The target is the phosphate-specific transport system accessory protein PhoU from Caldicellulosiruptor.

Target sequence: MIRSTFLRELKEINFEVYKIASLALEAIEKAMEAFIKQDVNLATEVIKNDTDIDNMIEELEKKCTIVIATQQPMASDLRLLIAATRIANDIERIADHASDISKLVLKLEGQQLADISSEIPYMSELAKMMFKDVMEAYMLSDIEMAKKVKAMDNKVDQMFRFLLENIEKTIKEKPDFTSQCVLLILIVKYIERIADHATNIAEWIVYKLTGLLKHEWEWSDTTSETNSQEDKKMNENGEEKNVGQT

Starting minibinder: MAEEMKEIVRRRLERSQKTLQLALEMVRTKKPMTREEAEAFLEAEFERDAERAERLIAFFEKEAKE

Computed backbone of the complex, before any changes:
Amino acid sequence: MIRSTFLRELKEINFEVYKIASLALEAIEKAMEAFIKQDVNLATEVIKNDTDIDNMIEELEKKCTIVIATQQPMASDLRLLIAATRIANDIERIADHASDISKLVLKLEGQQLADISSEIPYMSELAKMMFKDVMEAYMLSDIEMAKKVKAMDNKVDQMFRFLLENIEKTIKEKPDFTSQCVLLILIVKYIERIADHATNIAEWIVYKLTGLLKHEWEWSDTTSETNSQEDKKMNENGEEKNVGQT
Amino acid sequence: MAEEMKEIVRRRLERSQKTLQLALEMVRTKKPMTREEAEAFLEAEFERDAERAERLIAFFEKEAKE
Repeated sequence: MIRSTFLRELKEINFEVYKIASLALEAIEKAMEAFIKQDVNLATEVIKNDTDIDNMIEELEKKCTIVIATQQPMASDLRLLIAATRIANDIERIADHASDISKLVLKLEGQQLADISSEIPYMSELAKMMFKDVMEAYMLSDIEMAKKVKAMDNKVDQMFRFLLENIEKTIKEKPDFTSQCVLLILIVKYIERIADHATNIAEWIVYKLTGLLKHEWEWSDTTSETNSQEDKKMNENGEEKNVGQT
Repeated sequence: MAEEMKEIVRRRLERSQKTLQLALEMVRTKKPMTREEAEAFLEAEFERDAERAERLIAFFEKEAKE
């Protein structure tokens, strides 16, 4: 009887998480459209709407806290609520990065974009694929899809290195583009951050469903499939390890 | 709540079609991959979005019955 109330609250929380994710994905799409079209008005819209996403996440976190305090869920039920709050935090960071990209689009206003900028939308499409896939994995409890999102991050990392190398070449060959290229590097970094947060969501999905942390299930897979160790990717990012920076 | 979620999924699919159209415009003006490669990539993305939408709509319909 009390269990049925908890399951209703959990379903509502999960639906709200997906609703917020859909808005964050829309923000990414609009930010990239604004970049491609050099559309200042669309970029401004993305920046303005980010406050609404922040508010929705704050209310979701309050709801999760109230459910924990009033229903005292145990074990696997507590993991569901912890995962929902952690996933919501990663979604908030993704939406923030879409807003940050849009702010950089404002700074590019009126400039003829360097040729290398035409490659940036391809990287953003891959990051969006990761986020779409991980949110489907969340809703459908698809642990195998969540694990596959981690593998997609390797391709985003390759695209990131490629773009940085070619932006550096552009600076050397066309120094007049240096100021613009700094802005392009920042845009590329924010796209890489979006992909990183999608992998964090995948890790929380696995934790939600199994109670296992990233290194525990990666080690298990490695012993059966000879996978490479990926033990430093997130822990070496100082931005992710700062206390109080979520 | 289920009807709201299904509407969100339908809007996501419509946005995906807009994204595909923008990506196709990039193909016609950009060089780094062949037109055929870019078209195949973007068509695969649209197909994945449609499959994703179908699964999510079915999921939300199931949740509405319960």

Every structure and effect described here rests on a computed prediction of the interface, not on a measurement.

The first mutant changes Phe41 to Trp in the binder's second helix. The starting design has no reliable placement on PhoU, so its residues have no contacts to report. The mutant is predicted to bind worse. It too lacks a settled position, leaving the cause unclear.

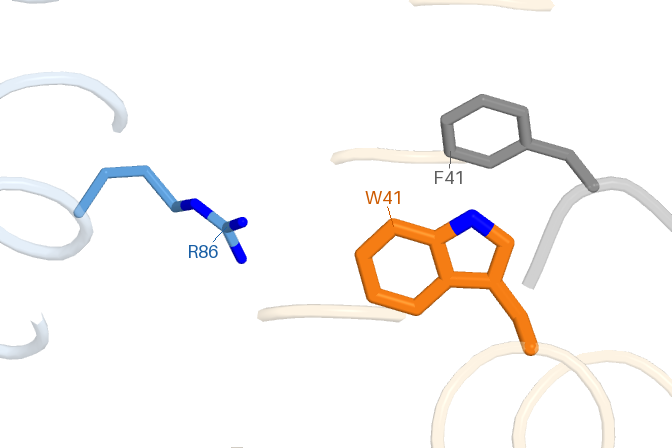
Phe41 to Trp near target Arg86, with the old binder laid onto the new pose, the old side chain gray, the new one orange and target residues blue. Only one of the repeated predictions is pictured each time, with dashes for its possible hydrogen bonds; the text counts only contacts that most of the models share.

Arg15 to Ser and Arg52 to Leu remove a positive charge from each helix of the starting design. Predicted binding is worse, and no dependable pose emerges to show which change matters.

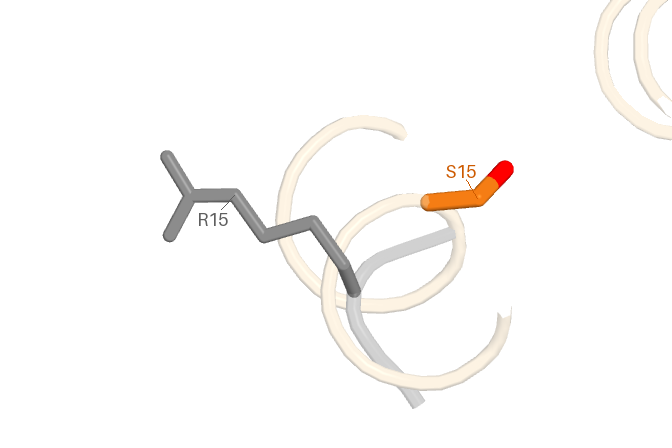
Arg15 to Ser, with the old binder laid onto the new pose and no target residue near enough to draw.

Another mutant combines Ile8 to Lys, in the first helix, with Arg52 to Lys. This pair is also predicted to bind worse, and its position remains uncertain.

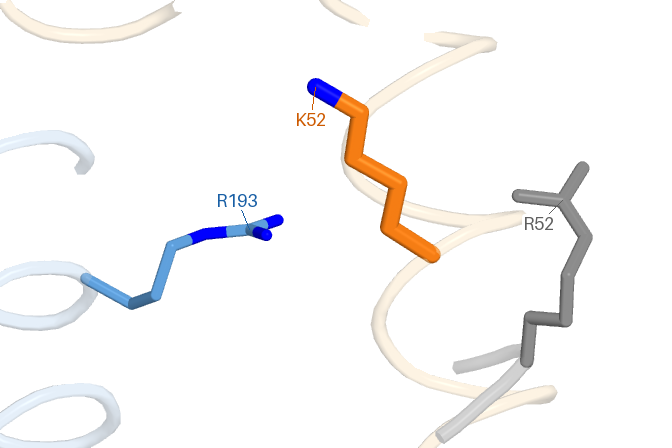
Arg52 to Lys near target Arg193, with the old binder overlaid on the new pose.

Thr19 to Met replaces a small polar side chain in the first helix with a longer, nonpolar one. The prediction is for worse binding, with no trustworthy contacts to explain it.

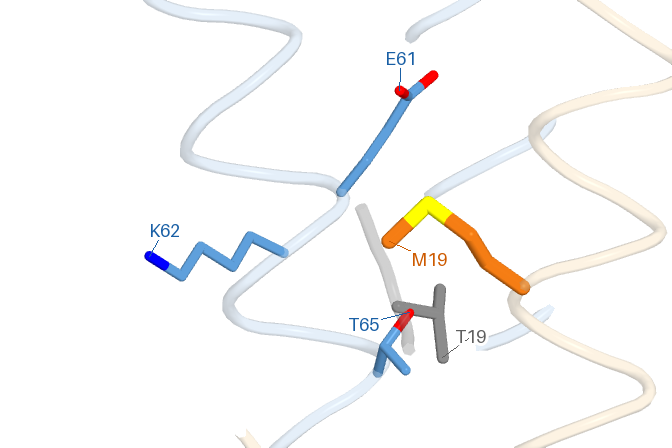
Thr19 to Met near target Glu61, Lys62 and Thr65, with the old binder overlaid on the new pose.

Ile8 to Asp puts a negative charge in place of a hydrophobic side chain. It is predicted to bind worse and finds no clear site, so the starting sequence remains the working design.

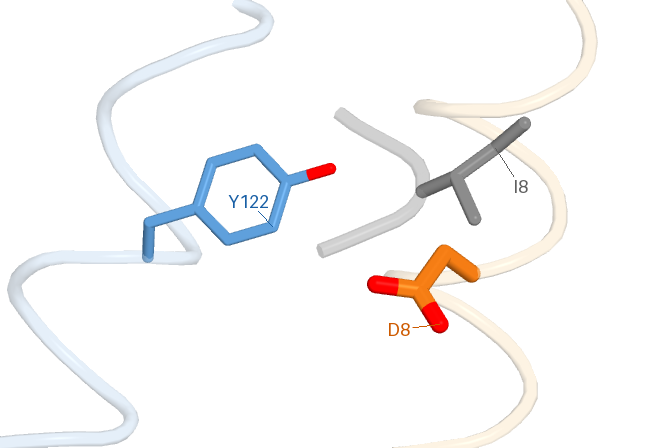
Ile8 to Asp near target Tyr122, with the old binder overlaid on the new pose.

Met5 to Leu exchanges one hydrophobic residue for another early in the first helix. This mutant is predicted to bind far better and becomes the working design. The binder now has a defined pose, with Leu5 resting against target Phe15 and Lys19. Leucine is less flexible than methionine and may fit more snugly between the aromatic ring and the lysine's hydrocarbon stem, though this small contact may not explain so large a gain.

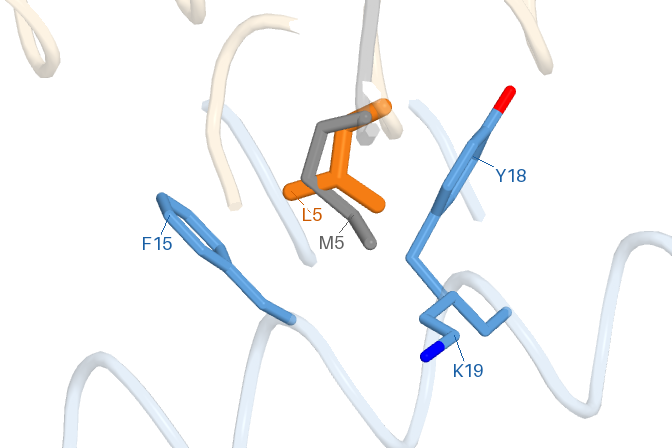
Met5 to Leu beside target Phe15, Tyr18 and Lys19.

With Leu5 in place, Thr19 to Met is paired with Met26 to Val, both in the first helix. Thr19 lies against target Glu29, while Met26 reaches target Ile36, Ser118 and Pro121. Binding is predicted to be far worse. Met19 adds contacts with target Met32 and Glu33, but the shorter Val26 keeps only Ser118. Elsewhere, binder Leu20 and Thr34 lose their packing on target Glu125 and Tyr122, respectively. The binder seems to sit differently, and either change could be responsible.

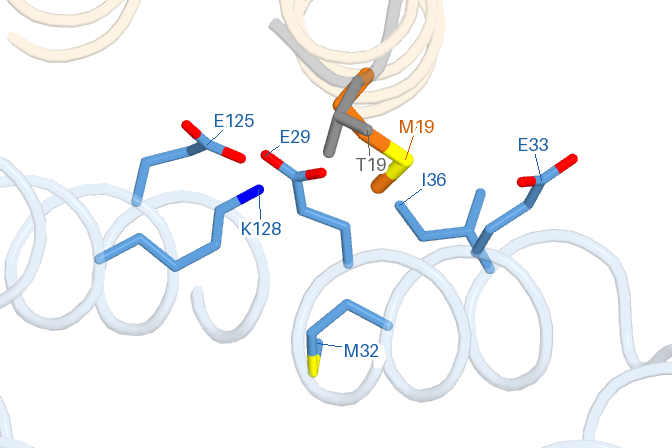
Thr19 to Met among target Glu29, Met32, Glu33, Ile36, Glu125 and Lys128.

Arg48 to Lys keeps the charge of a second-helix residue that only grazes target Met129. The mutant is predicted to bind far worse. Lys48 makes the same marginal contact, so the local packing does not explain the loss. On the other helix, binder Arg15 shifts from target Glu26 toward Lys30 and Glu33, suggesting an indirect effect.

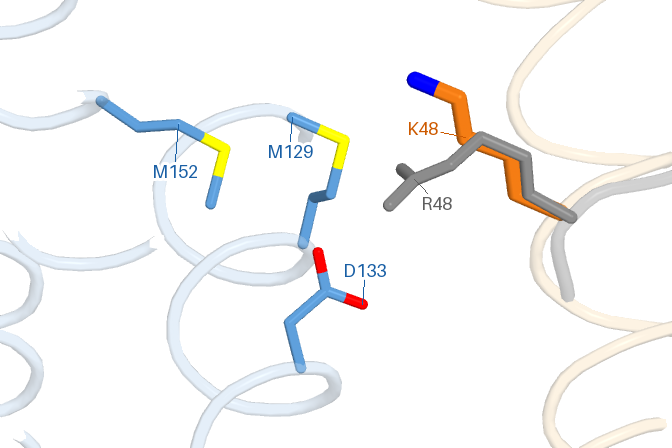
Arg48 to Lys near target Met129, Asp133 and Met152.

Thr19 to Met is next made alone in the working design, where the threonine touches target Glu29. Predicted binding is far worse, and the binder loses its defined pose. Methionine here is therefore damaging without Val26, possibly because there is too little room for a long side chain between the binder and the target's helices.

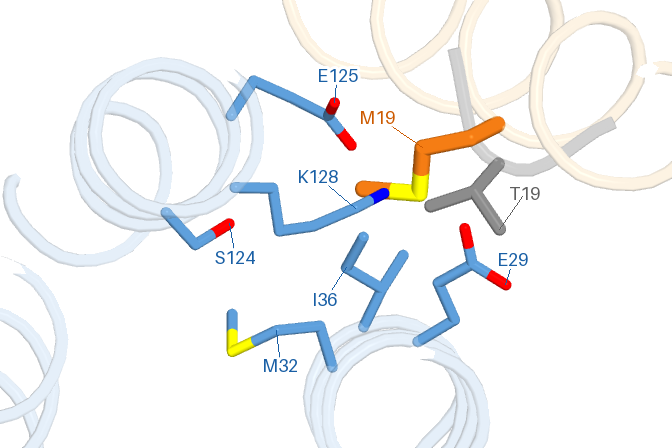
Thr19 to Met, laid onto the earlier design's pose, with target Glu29, Met32, Ile36, Ser124, Glu125 and Lys128.

A further mutant joins Thr19 to Met with Met33 to Pro, in the loop between the binder's helices. Thr19 meets target Glu29, while Met33 lies against target Phe162 and Asn166 and makes a backbone hydrogen bond to Glu119. The pair is predicted to bind far worse and cannot be placed reliably. Since Met19 alone does the same, this says little about the proline.

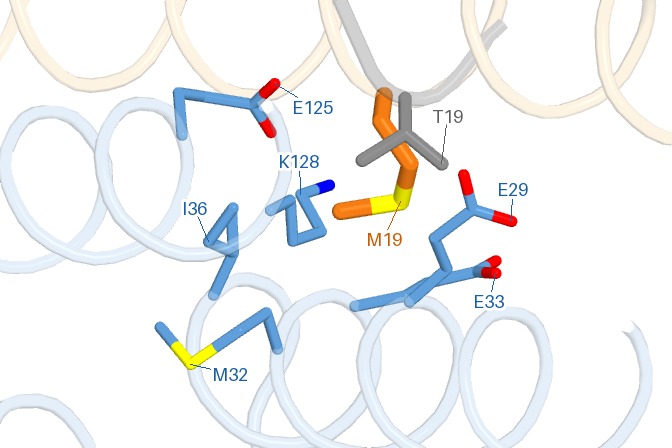
Thr19 to Met with target Glu29, Met32, Glu33, Ile36, Glu125 and Lys128.

Arg15 to Lys and Leu20 to Met both alter the first helix. Arg15 packs against target Glu26 and forms a salt bridge with it, close to the like charge of target Lys30; Leu20 touches target Glu125. Far worse binding is predicted, with no settled pose. Preserving charge and hydrophobicity appears insufficient, and side-chain shape may matter at either position or both.

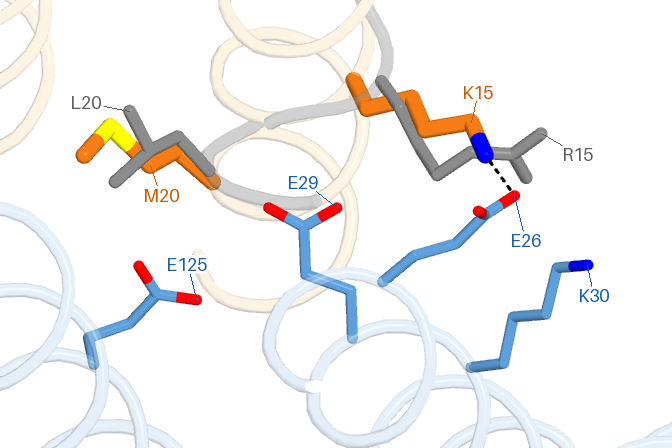
Arg15 to Lys and Leu20 to Met with target Glu26, Glu29, Lys30 and Glu125.

In the same helix, Glu4 to Met and Arg15 to Ala replace residues that form salt bridges with target Lys19 and Glu26, respectively. This mutant is predicted to bind far worse, and its placement is uncertain. Neither new side chain can pair with a charge, a plausible cause, although their effects cannot be separated.

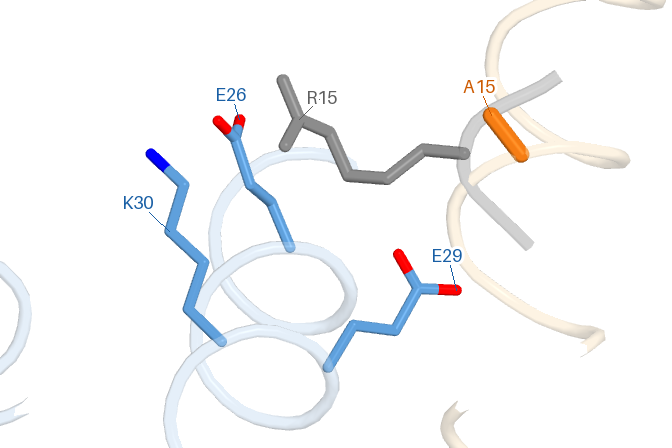
Arg15 to Ala, laid onto the earlier design's pose, with target Glu26, Glu29 and Lys30.

Arg12 to Gln changes a first-helix residue that lies along target Ser22, Leu25 and Glu26 and forms a salt bridge with Glu29. The prediction is worse binding, so the working design still carries only Met5 to Leu. Gln12 hydrogen bonds to target Tyr18 and Ser22 and still touches Leu25. Binder Thr19 gains a hydrogen bond to target Lys128, and binder Glu45 a salt bridge to target Lys132. These gains may not offset the lost Arg12 salt bridge and the loss of binder Thr34's packing against target Tyr122 and Met159.

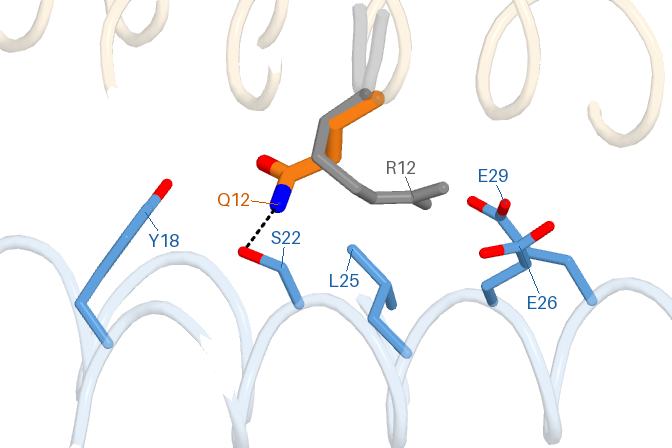
Arg12 to Gln with target Tyr18, Ser22, Leu25, Glu26 and Glu29.

Arg12 to Gln is then combined with Met33 to Pro, replacing both the arginine paired with target Glu29 and the loop methionine that contacts target Glu119, Phe162 and Asn166. The mutant is predicted to bind better, and both changes enter the working design. Gln12 hydrogen bonds to target Tyr18 and touches Leu25, while Pro33 retains only the contact with target Phe162. The links to target Lys128 and Lys132 appear again, but this time binder Thr34 stays against target Tyr122. Because Gln12 alone fares worse, proline makes the difference in this background, perhaps by stiffening the loop. Its effect alone is untested.

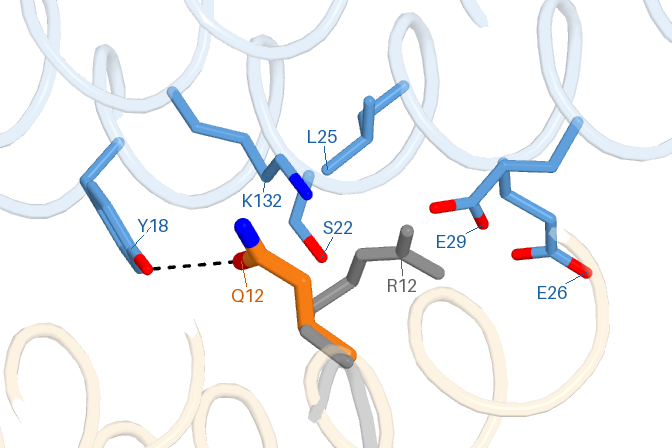
Arg12 to Gln with target Tyr18, Ser22, Leu25, Glu26, Glu29 and Lys132.

Ala50 to Val, in the second helix, comes with Glu66 to Gln at the binder's C terminus. Ala50 has no consistent target contact, and Glu66 only brushes target Lys11. Predicted binding is about the same, and neither change is kept. The new residues remain just as peripheral, which probably explains the result. Elsewhere, binder Gln12 moves its hydrogen bond from target Tyr18 to Glu29, and binder Thr34 regains target Met159.

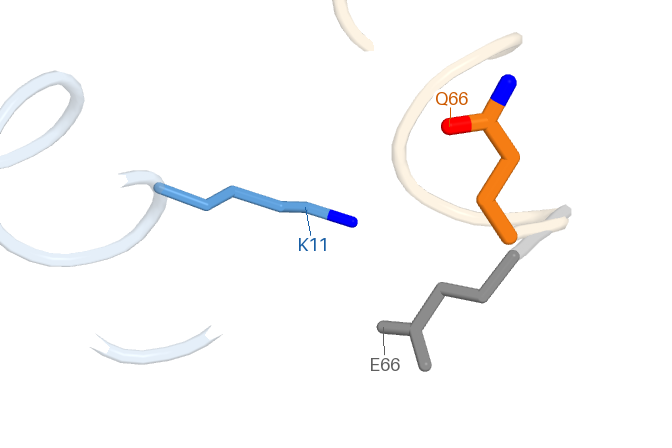
Glu66 to Gln near target Lys11.

The best design overall carries Met5 to Leu, Arg12 to Gln and Met33 to Pro. It is predicted to bind far better than the start, with a confidently modelled interface.

Final sequence: MAEELKEIVRRQLERSQKTLQLALEMVRTKKPPTREEAEAFLEAEFERDAERAERLIAFFEKEAKE

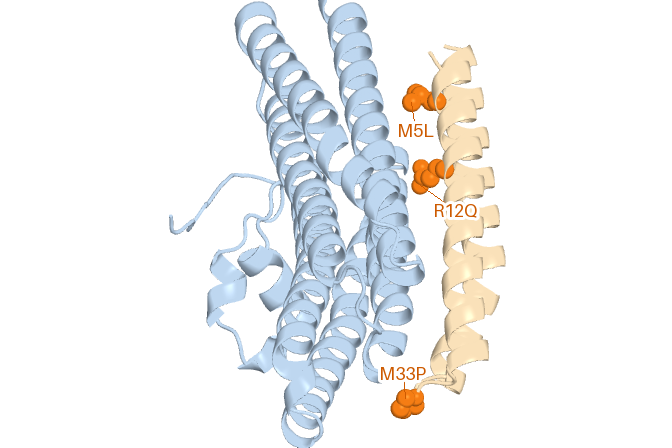
The whole final complex, with the target pale blue, the binder pale orange and the changed side chains Leu5, Gln12 and Pro33 as orange spheres.

On PhoU, the predictions favor two helices that cover hydrophobic patches and match the surrounding charges. The clearest preference is leucine at binder position 5, against target Phe15 and Lys19. Binder Leu56, Phe59 and Phe60 extend that patch over target Tyr18, Met139 and Leu140, while binder Phe41 covers target Tyr122, Leu126 and Met129. Binder Met26 reaches target Ile36 and Pro121. Among the charges, binder Glu4 pairs with target Lys19, binder Arg15 with target Glu26 and Glu29, binder Glu45 and Asp49 with target Lys132, and binder Arg48 and Arg52 with target Asp133. Most of these roles rest on modelled contacts rather than isolated changes.

The predictions also favor the small, polar threonine at binder position 19, arginine at 48, and glutamine at 12 when proline accompanies it at 33, with Thr34 held against target Tyr122. They argue against methionine at 19, lysine at 48 and glutamine at 12 without the proline. Replacing Arg15 or shortening Met26 also looks unfavorable, although both are tested only alongside other changes.